Engineer: The target is an alpha/beta hydrolase from Pseudomonadota: MPNSVGHHWLLLRGLCRETAHWGSFPDLLQLSYPEATISSIDLPGTGRYYQGQSPDSIEAITAEVRGQALAAGLLAQPVTVLALSMGAMVAWEWLQRHPQEIAAAALVNTSFAGLSPFYRRMRWQSYRQFLGLLLERDLYKRELAIIKLVSNREDHYLETAKAWTAIQQIRPISLSNCLNQLKAAAQYVPVNRKPEAGLLILNGRGDRLVAPVCSEAIHHKWQIDISKHTWAGHDLCLDDGAWVANRLKHWTNQLSF

The starting nanobody, numbered sequentially, is: EVQLVESGGRLVRTGGSLRLSCAASGFISSIPIMGWFRQAPGKEREVVAAISWIGNTTWHADFVKGRFTISRDNAKNTVYLQMNSLKPEDTAVYYCAAGEPGVGILNPSNWDYWGQGTQVTVSS

Co-folded model of the target and the binder:
């Protein structure tokens, strides 16, 4: 049915992160869609699957994520996807292979090989911070450094670092799995075909990890509508989840009629 | 044990205002959404408003839009419902509730914790 948009949400997280990293954003989304179901799935090698091995291609990661959604009964109706960064590559691949399963997709702060060079897909200005992460053995300091890279809301850094440290203590992401995911994202070149589903790009102008022009390249290539946040960083839903929920509501209302 | 205690219900005249309070205790900061429901005589319990525990984001039913405002005070672990421009149709027992996100907020069965209720009566 064409009116399933916004009724069954599926949230896909990005590189080296799990569903718990969404924090309070699902609450904000639920209040914008009071009748909706909202589900999140961990990518292979993260969250509930942290003890397994991640595939090193977006195609294989997508097949596993879809398999988990099917097993959990989440595909009885077409889903509306919100996908961050690498999660958006998974959503794009899913749309190519099984377009009937996704009614609409919002792609947040993402990039594709072939449209943007690697030094924009991971900004060269962040390379020193990234190297520092590899050398930092203190989990709290490493999580705090990640937050400072992906978020522009300084008032919540310490609180978020404590929460993210606790997540990693329970379900630590292995370096091997992070590297497999990074390889998958780096090598993913999408088929040059715009999916039929309704699409929206959400882009944070303050993204210090992925250059904002990467999302603009996707907009220009396929004429997919884009909404730009003036200051939010890479983790747009963390920095301004209310803004995200508002833009999603406007977008899904347009698609329903 | 999580406990929700409502207060503030009373008799008011049409057009009047009233503020309900819900004191929450026993949470370990894992309960994300709180809300107000009401049940008029002979009718089913219906959601009036909801608020995110952490994000301070709100939702209000259309039938109270512009008249009722949900809010919270994190220091007191208290949720409020400010009711303005009251109508006789607003007469009901008002319940505070708390629940998990992800399964929708309109159905009362999706909410895990309930207060005992407070009576609001709006006279003609």
């Amino acid at each position: 049915m064409p009116n399933s948009v916004g009724h069954h949400w599926l949230l896909l997280r990005g590189l080296c992160r799990e569903t718990a990293h969404w924090g309070s954003f699902p609450d904000l989304l639920q209040l914008s869609y009071p009748e909706a179901t909202i589900s999140s799935i961990d990518l292979p090698g993260t969250g509930r699957y942290y003890q397994g091995q991640s595939p090193d291609s977006i195609e294989a990661i997508t097949a596993e994520v879809r398999g988990q959604a099917l097993a959990a009964g989440l595909l009885a109706q077409p889903v509306t996807v919100l996908a961050l960064s690498m999660g958006a590559m998974v959503a794009w691949e899913w749309l190519q292979r099984h377009p009937q399963e996704i009614a609409a997709a919002a792609l947040v702060n993402t990039s594709f090989a072939g449209l943007s060079p690697f030094y924009r897909r991971m900004r060269w200005q962040s390379y020193r911070q990234f190297l520092g992460l590899l050398l930092e053995r203190d989990l709290y300091k490493r999580e705090l450094a990640i937050i400072k890279l992906v978020s522009n809301r300084e008032d919540h850094y310490l609180e978020t670092a404590k929460a993210w440290t606790a997540i990693q203590q329970i379900r630590p992401i292995s370096l091997s799995n992070c590297l497999n995911q990074l390889k998958a994202a780096a090598q993913y070149v999408p088929v040059n075909r715009k999916p039929e589903a309704g699409l929206l790009i959400l882009n944070g102008r303050g993204d210090r990890l992925v250059a904002p022009v990467c999302s603009e390249a996707i907009h220009h290539k396929w004429q997919i509508d884009i909404s730009k946040h003036t200051w939010a960083g890479h983790d747009l839903c963390l920095d301004d989840g209310a803004w995200v929920a508002n833009r999603l509501k406007h977008w899904t209302n347009q698609l329903s009629f | 044990e999580v406990q929700l205690v409502e207060s503030g219900g009373r008799l008011v005249r049409t057009g009047g205002s009233l503020r309900l309070s819900c004191a929450a205790s026993g949470f370990i900061s894992s309960i994300p959404i709180m809300g107000w429901f009401r049940q008029a005589p002979g009718k089913e319990r219906e959601v009036v408003a909801a608020i995110s525990w952490i994000g301070n984001t709100t939702w209000h039913a259309d039938f109270v839009k512009g008249r009722f405002t949900i809010s919270r005070d994190n220091a007191k672990n208290t949720v409020y419902l400010q009711m303005n421009s009251l109508k006789p149709e607003d007469t009901a027992v008002y319940y505070c509730a708390a629940g998990e996100p992800g399964v929708g907020i309109l159905n009362p069965s999706n909410w895990d914790y309930w207060g005992q209720g407070t009576q609001v009566t709006v006279s003609s």

All structures and binding effects here come from computation, not measurement.

What does S52R+L106D do to the nanobody?

Analyst: Predicted binding is far weaker. Beforehand, S52 in CDR2 grazes target D27 and L31, and L106 in CDR3 rests against target E35. The mutant has no reliable pose. Arginine may crowd its site, or aspartate may repel E35, but their effects can't be separated.

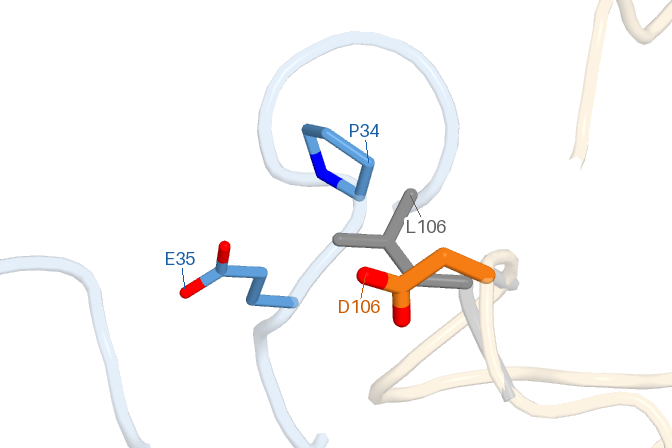
L106D on the earlier pose near target P34 and E35, with the old side chain gray, the new one orange and target residues blue. Each close-up shows one of several predicted models, with close polar atoms joined by dashes; a bond that most other predictions lack is treated as absent in the text.

Engineer: What about G102Q in CDR3?

Analyst: It underperforms the start in silico. The glycine's backbone hydrogen-bonds to target Q30 and the backbone of I38. A side chain may disturb that close approach, though the mutant's placement is uncertain.

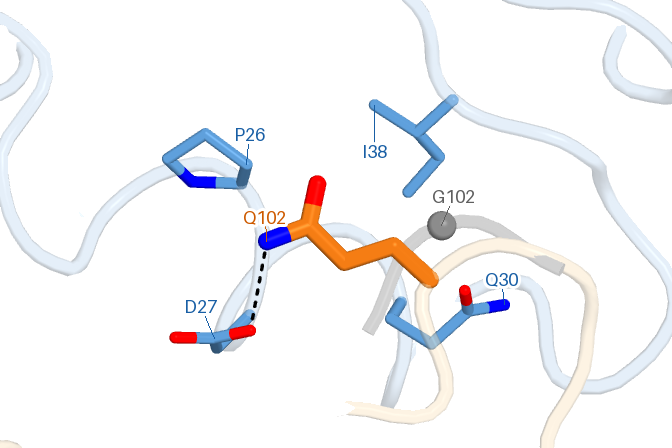
G102Q with target P26, D27, Q30 and I38.

Engineer: And I33H in CDR1?

Analyst: By the model, it is less likely to bind. Isoleucine lies against Q30 and L31 on a target helix. No dependable pose emerges with histidine, whose polar ring may suit that leucine poorly.

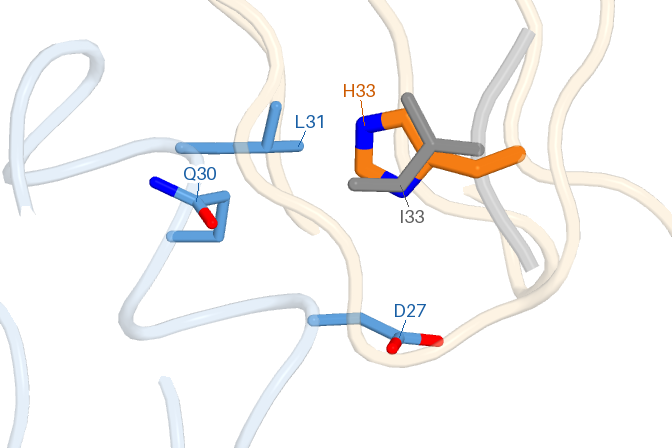
I33H on the earlier pose, with target D27, Q30 and L31.

Engineer: How does G102E+L106V fare?

Analyst: It underperforms the start by a wide margin in silico. The edits alter both the glycine bonded to target Q30 and I38 and the leucine against target E35. Losing glycine may matter again, but without a clear pose, the shorter valine could also be responsible.

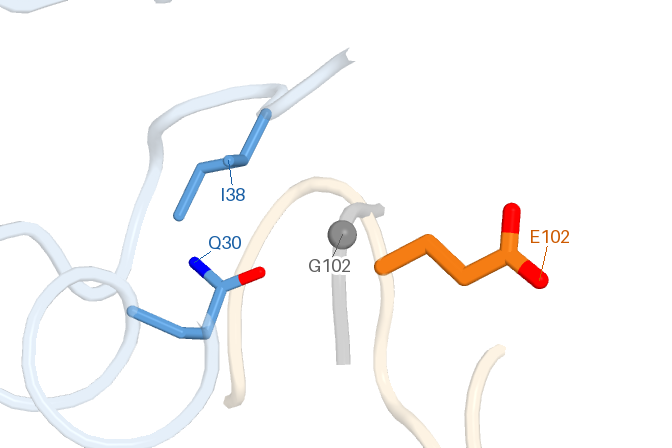
G102E on the earlier pose, with target Q30 and I38.

Engineer: What happens with S52Y?

Analyst: Predicted binding is much weaker. Serine only brushes target D27 and L31, and tyrosine may be too large for the gap. The model can't place this mutant with confidence.

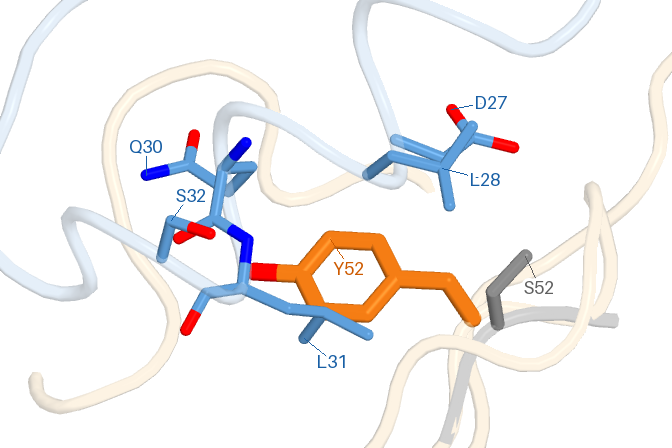
S52Y on the earlier pose, with target D27, L28 and L31.

Engineer: And S52L?

Analyst: It outperforms the start in silico and becomes the best design so far. Leucine settles against target D27, L28 and L31, and binder I33 gains contact with D27. A medium-sized hydrophobic side chain seems to fill space that serine leaves empty.

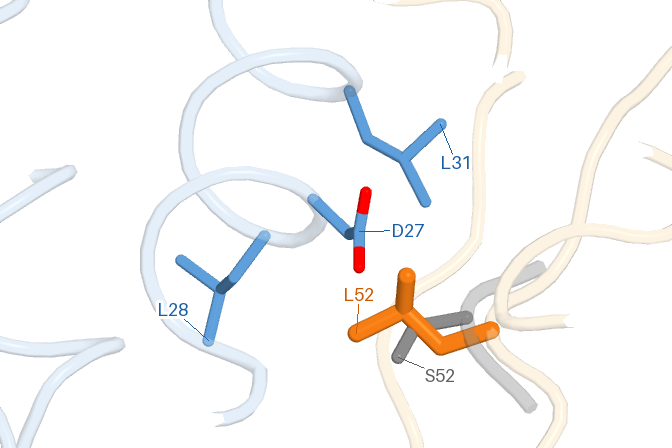
S52L with target D27, L28 and L31.

Engineer: Keeping L52, what does A50L+T57M+P101D do?

Analyst: That mutant is far less likely to bind, by the model. Before the edits, binder T57 sits against target L28 and L31, while A50 skims target L31 and P101 skims target Q30. Afterward, the pose is uncertain. Extra bulk or a new negative charge near the helix could be responsible.

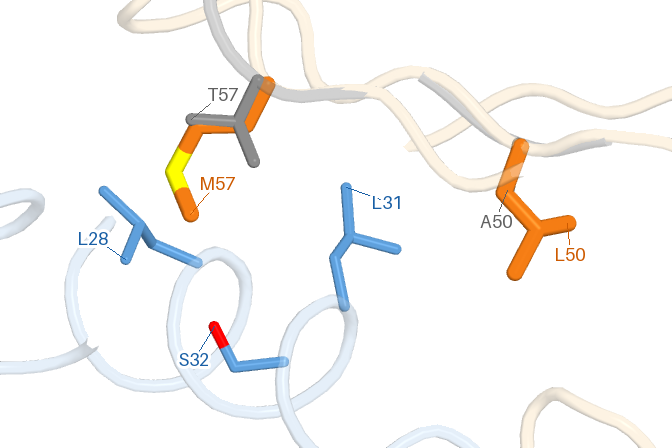
T57M and A50L on the earlier pose, with target L28, L31 and S32.

Engineer: What about V103R in CDR3?

Analyst: Predicted binding is far weaker than for the best design so far. Valine leans on T37 in a target strand, and arginine yields no trustworthy pose to show what replaces that contact.

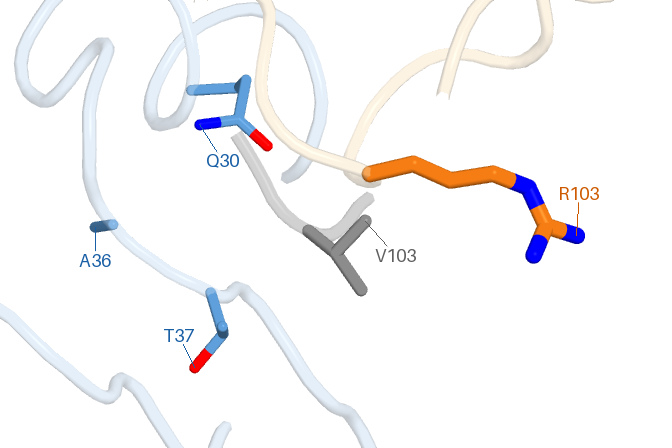
V103R on the earlier pose, with target Q30, A36 and T37.

Engineer: How about L52F+I105M?

Analyst: In silico, it underperforms heavily. Binder L52 fits against target D27, L28 and L31, while I105 in CDR3 meets target Q30 and P34. The mutant can't be placed reliably. Phenylalanine may be too bulky, as tyrosine seems to be, but methionine could contribute.

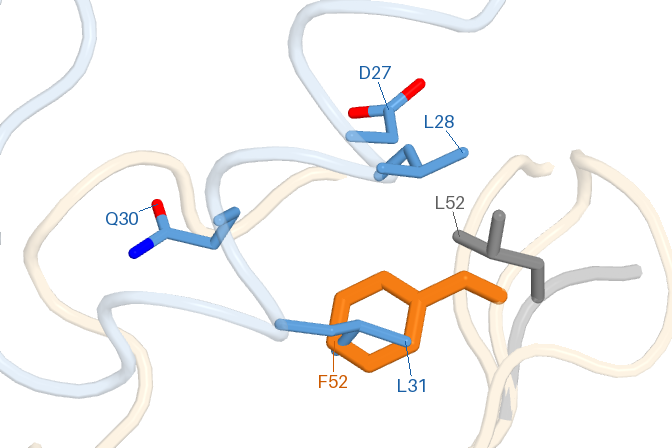
L52F on the earlier pose, with target D27, L28, Q30 and L31.

Engineer: What does P32R+E100G give?

Analyst: Stronger predicted binding, so both edits carry forward. Arginine in CDR1 contacts target D27, as proline does. In CDR3, E100 has no steady contact, while glycine just reaches D27. Adding a positive charge and removing a negative one plausibly suits that aspartate, though neither edit is isolated.

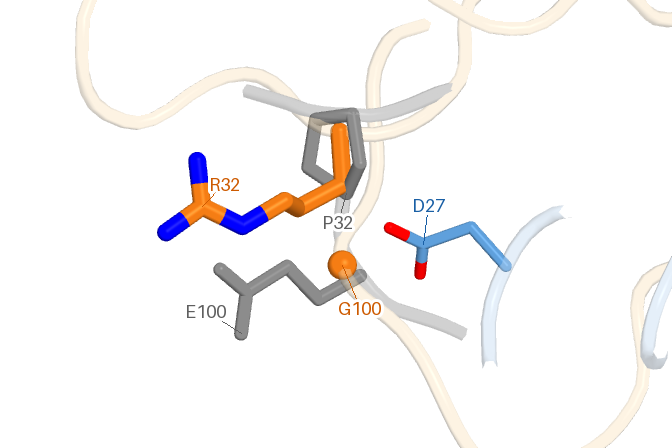
P32R and E100G with target D27.

Engineer: And V103R on this background?

Analyst: Here it is far more likely to bind, by the model, and becomes the best design so far. Valine now only grazes target Q30 and A36, whereas R103 hydrogen-bonds to Q30 through its backbone. The reversal depends on P32R+E100G. Perhaps G100 lets the loop accommodate arginine, but the contacts don't explain so large a gain.

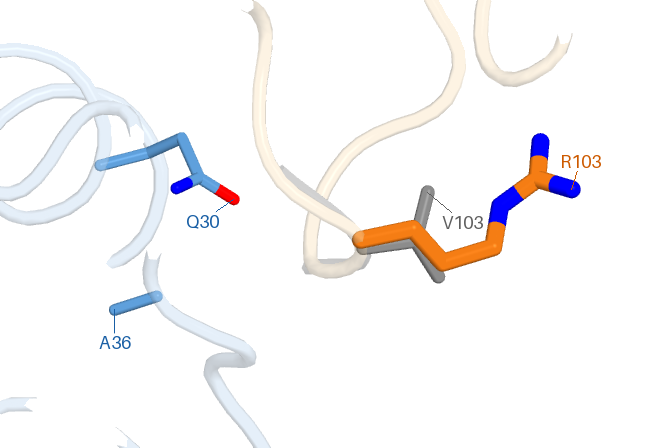
V103R with target Q30 and A36.

Engineer: What comes of I51M+T57L+L106K?

Analyst: Predicted binding drops sharply. Binder position 51 still brushes target L31, and 57 still meets L28 and L31. Lysine keeps the contacts of L106 with target P34 and E35 and adds a salt bridge to E35. These contacts don't account for the loss, and a new salt bridge evidently guarantees nothing.

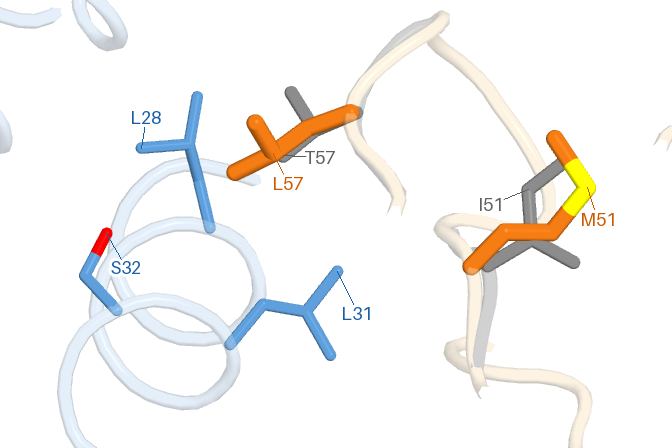
T57L and I51M with target L28, L31 and S32.

Engineer: And R32K+T57V+L106Y?

Analyst: It underperforms in silico. In the best design so far, R32 forms a salt bridge with target D27; lysine keeps the contact but loses the bridge. Binder positions 57 and 106 keep their partners, but L52 loses target L31, and R103 loses its bond to target Q30. Any of these losses might matter.

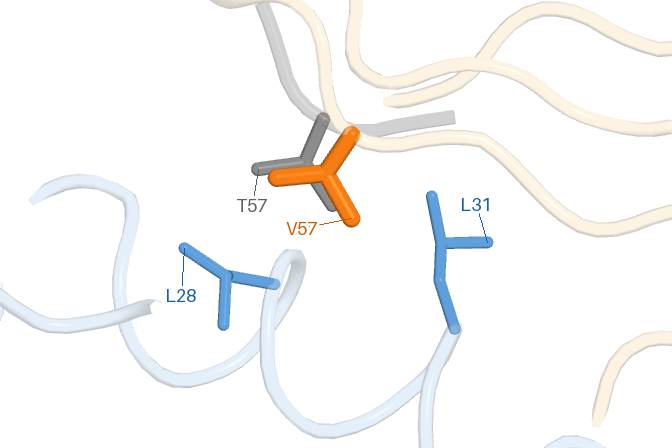
T57V with target L28 and L31.

Engineer: What about R103W alone?

Analyst: The model rates it less likely to bind. The backbone hydrogen bond to target Q30 disappears, and tryptophan only skims Q30, A36 and T37. Its rigid ring may shift the loop while offering little packing in return.

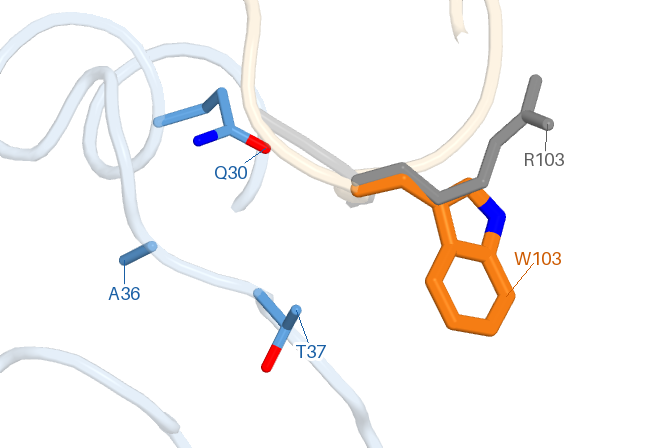
R103W with target Q30, A36 and T37.

Engineer: How does I33V+I105M compare?

Analyst: Predicted binding is weaker. The shorter V33 keeps target D27 but loses Q30 and L31. M105 retains its packing and backbone bond with target P34, but trades Q30 for L31. Both positions give up Q30, which may explain the decline.

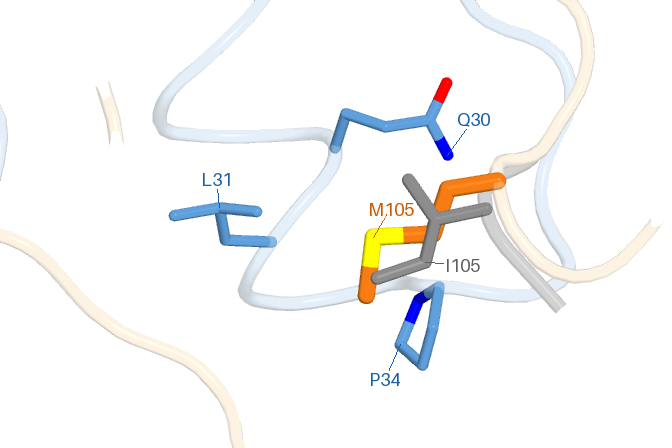
I105M with target Q30, L31 and P34.

Engineer: What happens with T57L+G102P+I105N?

Analyst: It greatly underperforms in silico, with no convincing pose. Proline restricts the backbone and removes its amide hydrogen where G102 bonds to target Q30 and I38. Asparagine puts a polar group where I105 meets target P34, and L57 adds bulk near target L28 and L31. Each is a plausible cause.

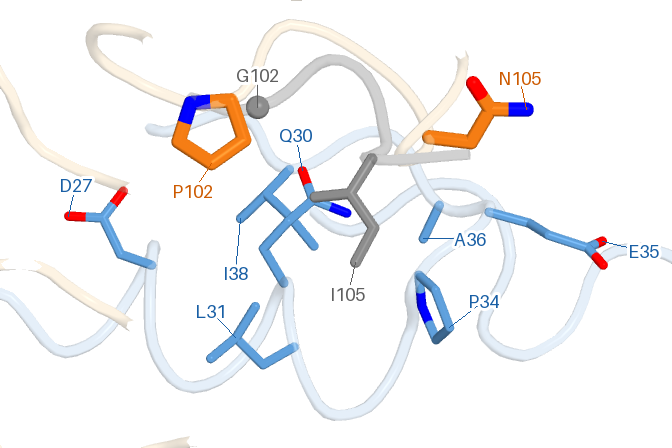
I105N and G102P on the earlier pose, with target Q30, P34 and I38.

Engineer: And I33L+P101G+N107K?

Analyst: Predicted binding is stronger, and all three edits are kept. L33 holds target D27 and L31 but loses Q30. G101 brushes target D27 and I38, where proline brushes D27 and Q30. Binder position 107 has no steady contact either way, and L52 loses target L31. The contacts don't explain the gain; loop flexibility or added positive charge might.

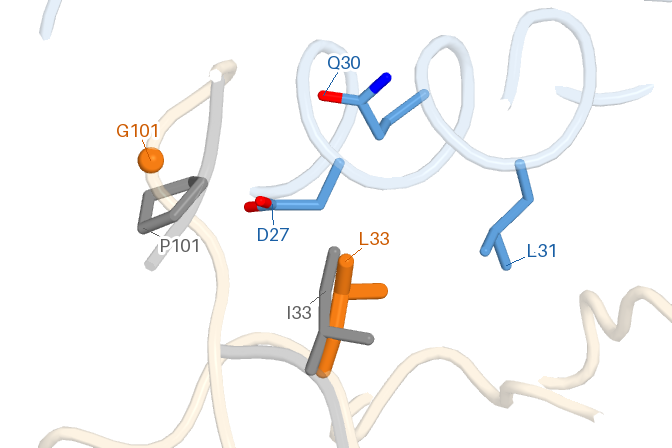
I33L and P101G with target D27, Q30 and L31.

Engineer: Which design ranks highest overall?

Analyst: The one carrying P32R+I33L+S52L+E100G+P101G+V103R+N107K. Its interface is confidently modelled, and its predicted binding is far stronger than the start's: EVQLVESGGRLVRTGGSLRLSCAASGFISSIRLMGWFRQAPGKEREVVAAILWIGNTTWHADFVKGRFTISRDNAKNTVYLQMNSLKPEDTAVYYCAAGGGGRGILKPSNWDYWGQGTQVTVSS

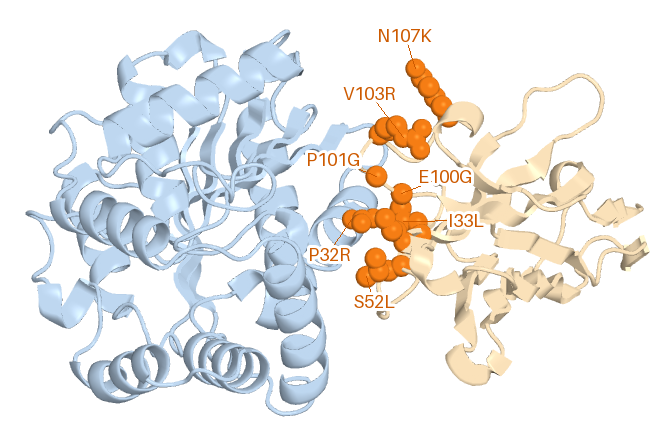
The whole final complex, with the target pale blue, the binder pale orange and side chains that differ from the start as orange spheres.

Engineer: What does this target want from a binder?

Analyst: The predictions favor covering the target helix around D27, L28 and L31 with binder L33, L52, T57 and W59, while R32 forms a salt bridge to D27. Medium-sized aliphatic side chains suit positions 33 and 52. In CDR3, the backbones of G102, G104 and I105 bond to those of target I38, A36 and P34, respectively, and hydrophobic I105 and L106 cover the area around P34. Arginine is favored at binder position 103, but only with P32R+E100G present.

On the binder, the predictions argue against histidine at 33, aromatic rings at 52, tryptophan at 103 and replacing G102. Mutants altering T57, I105 or L106 also rank lower, but each carries several edits, so the case for keeping those residues is less certain.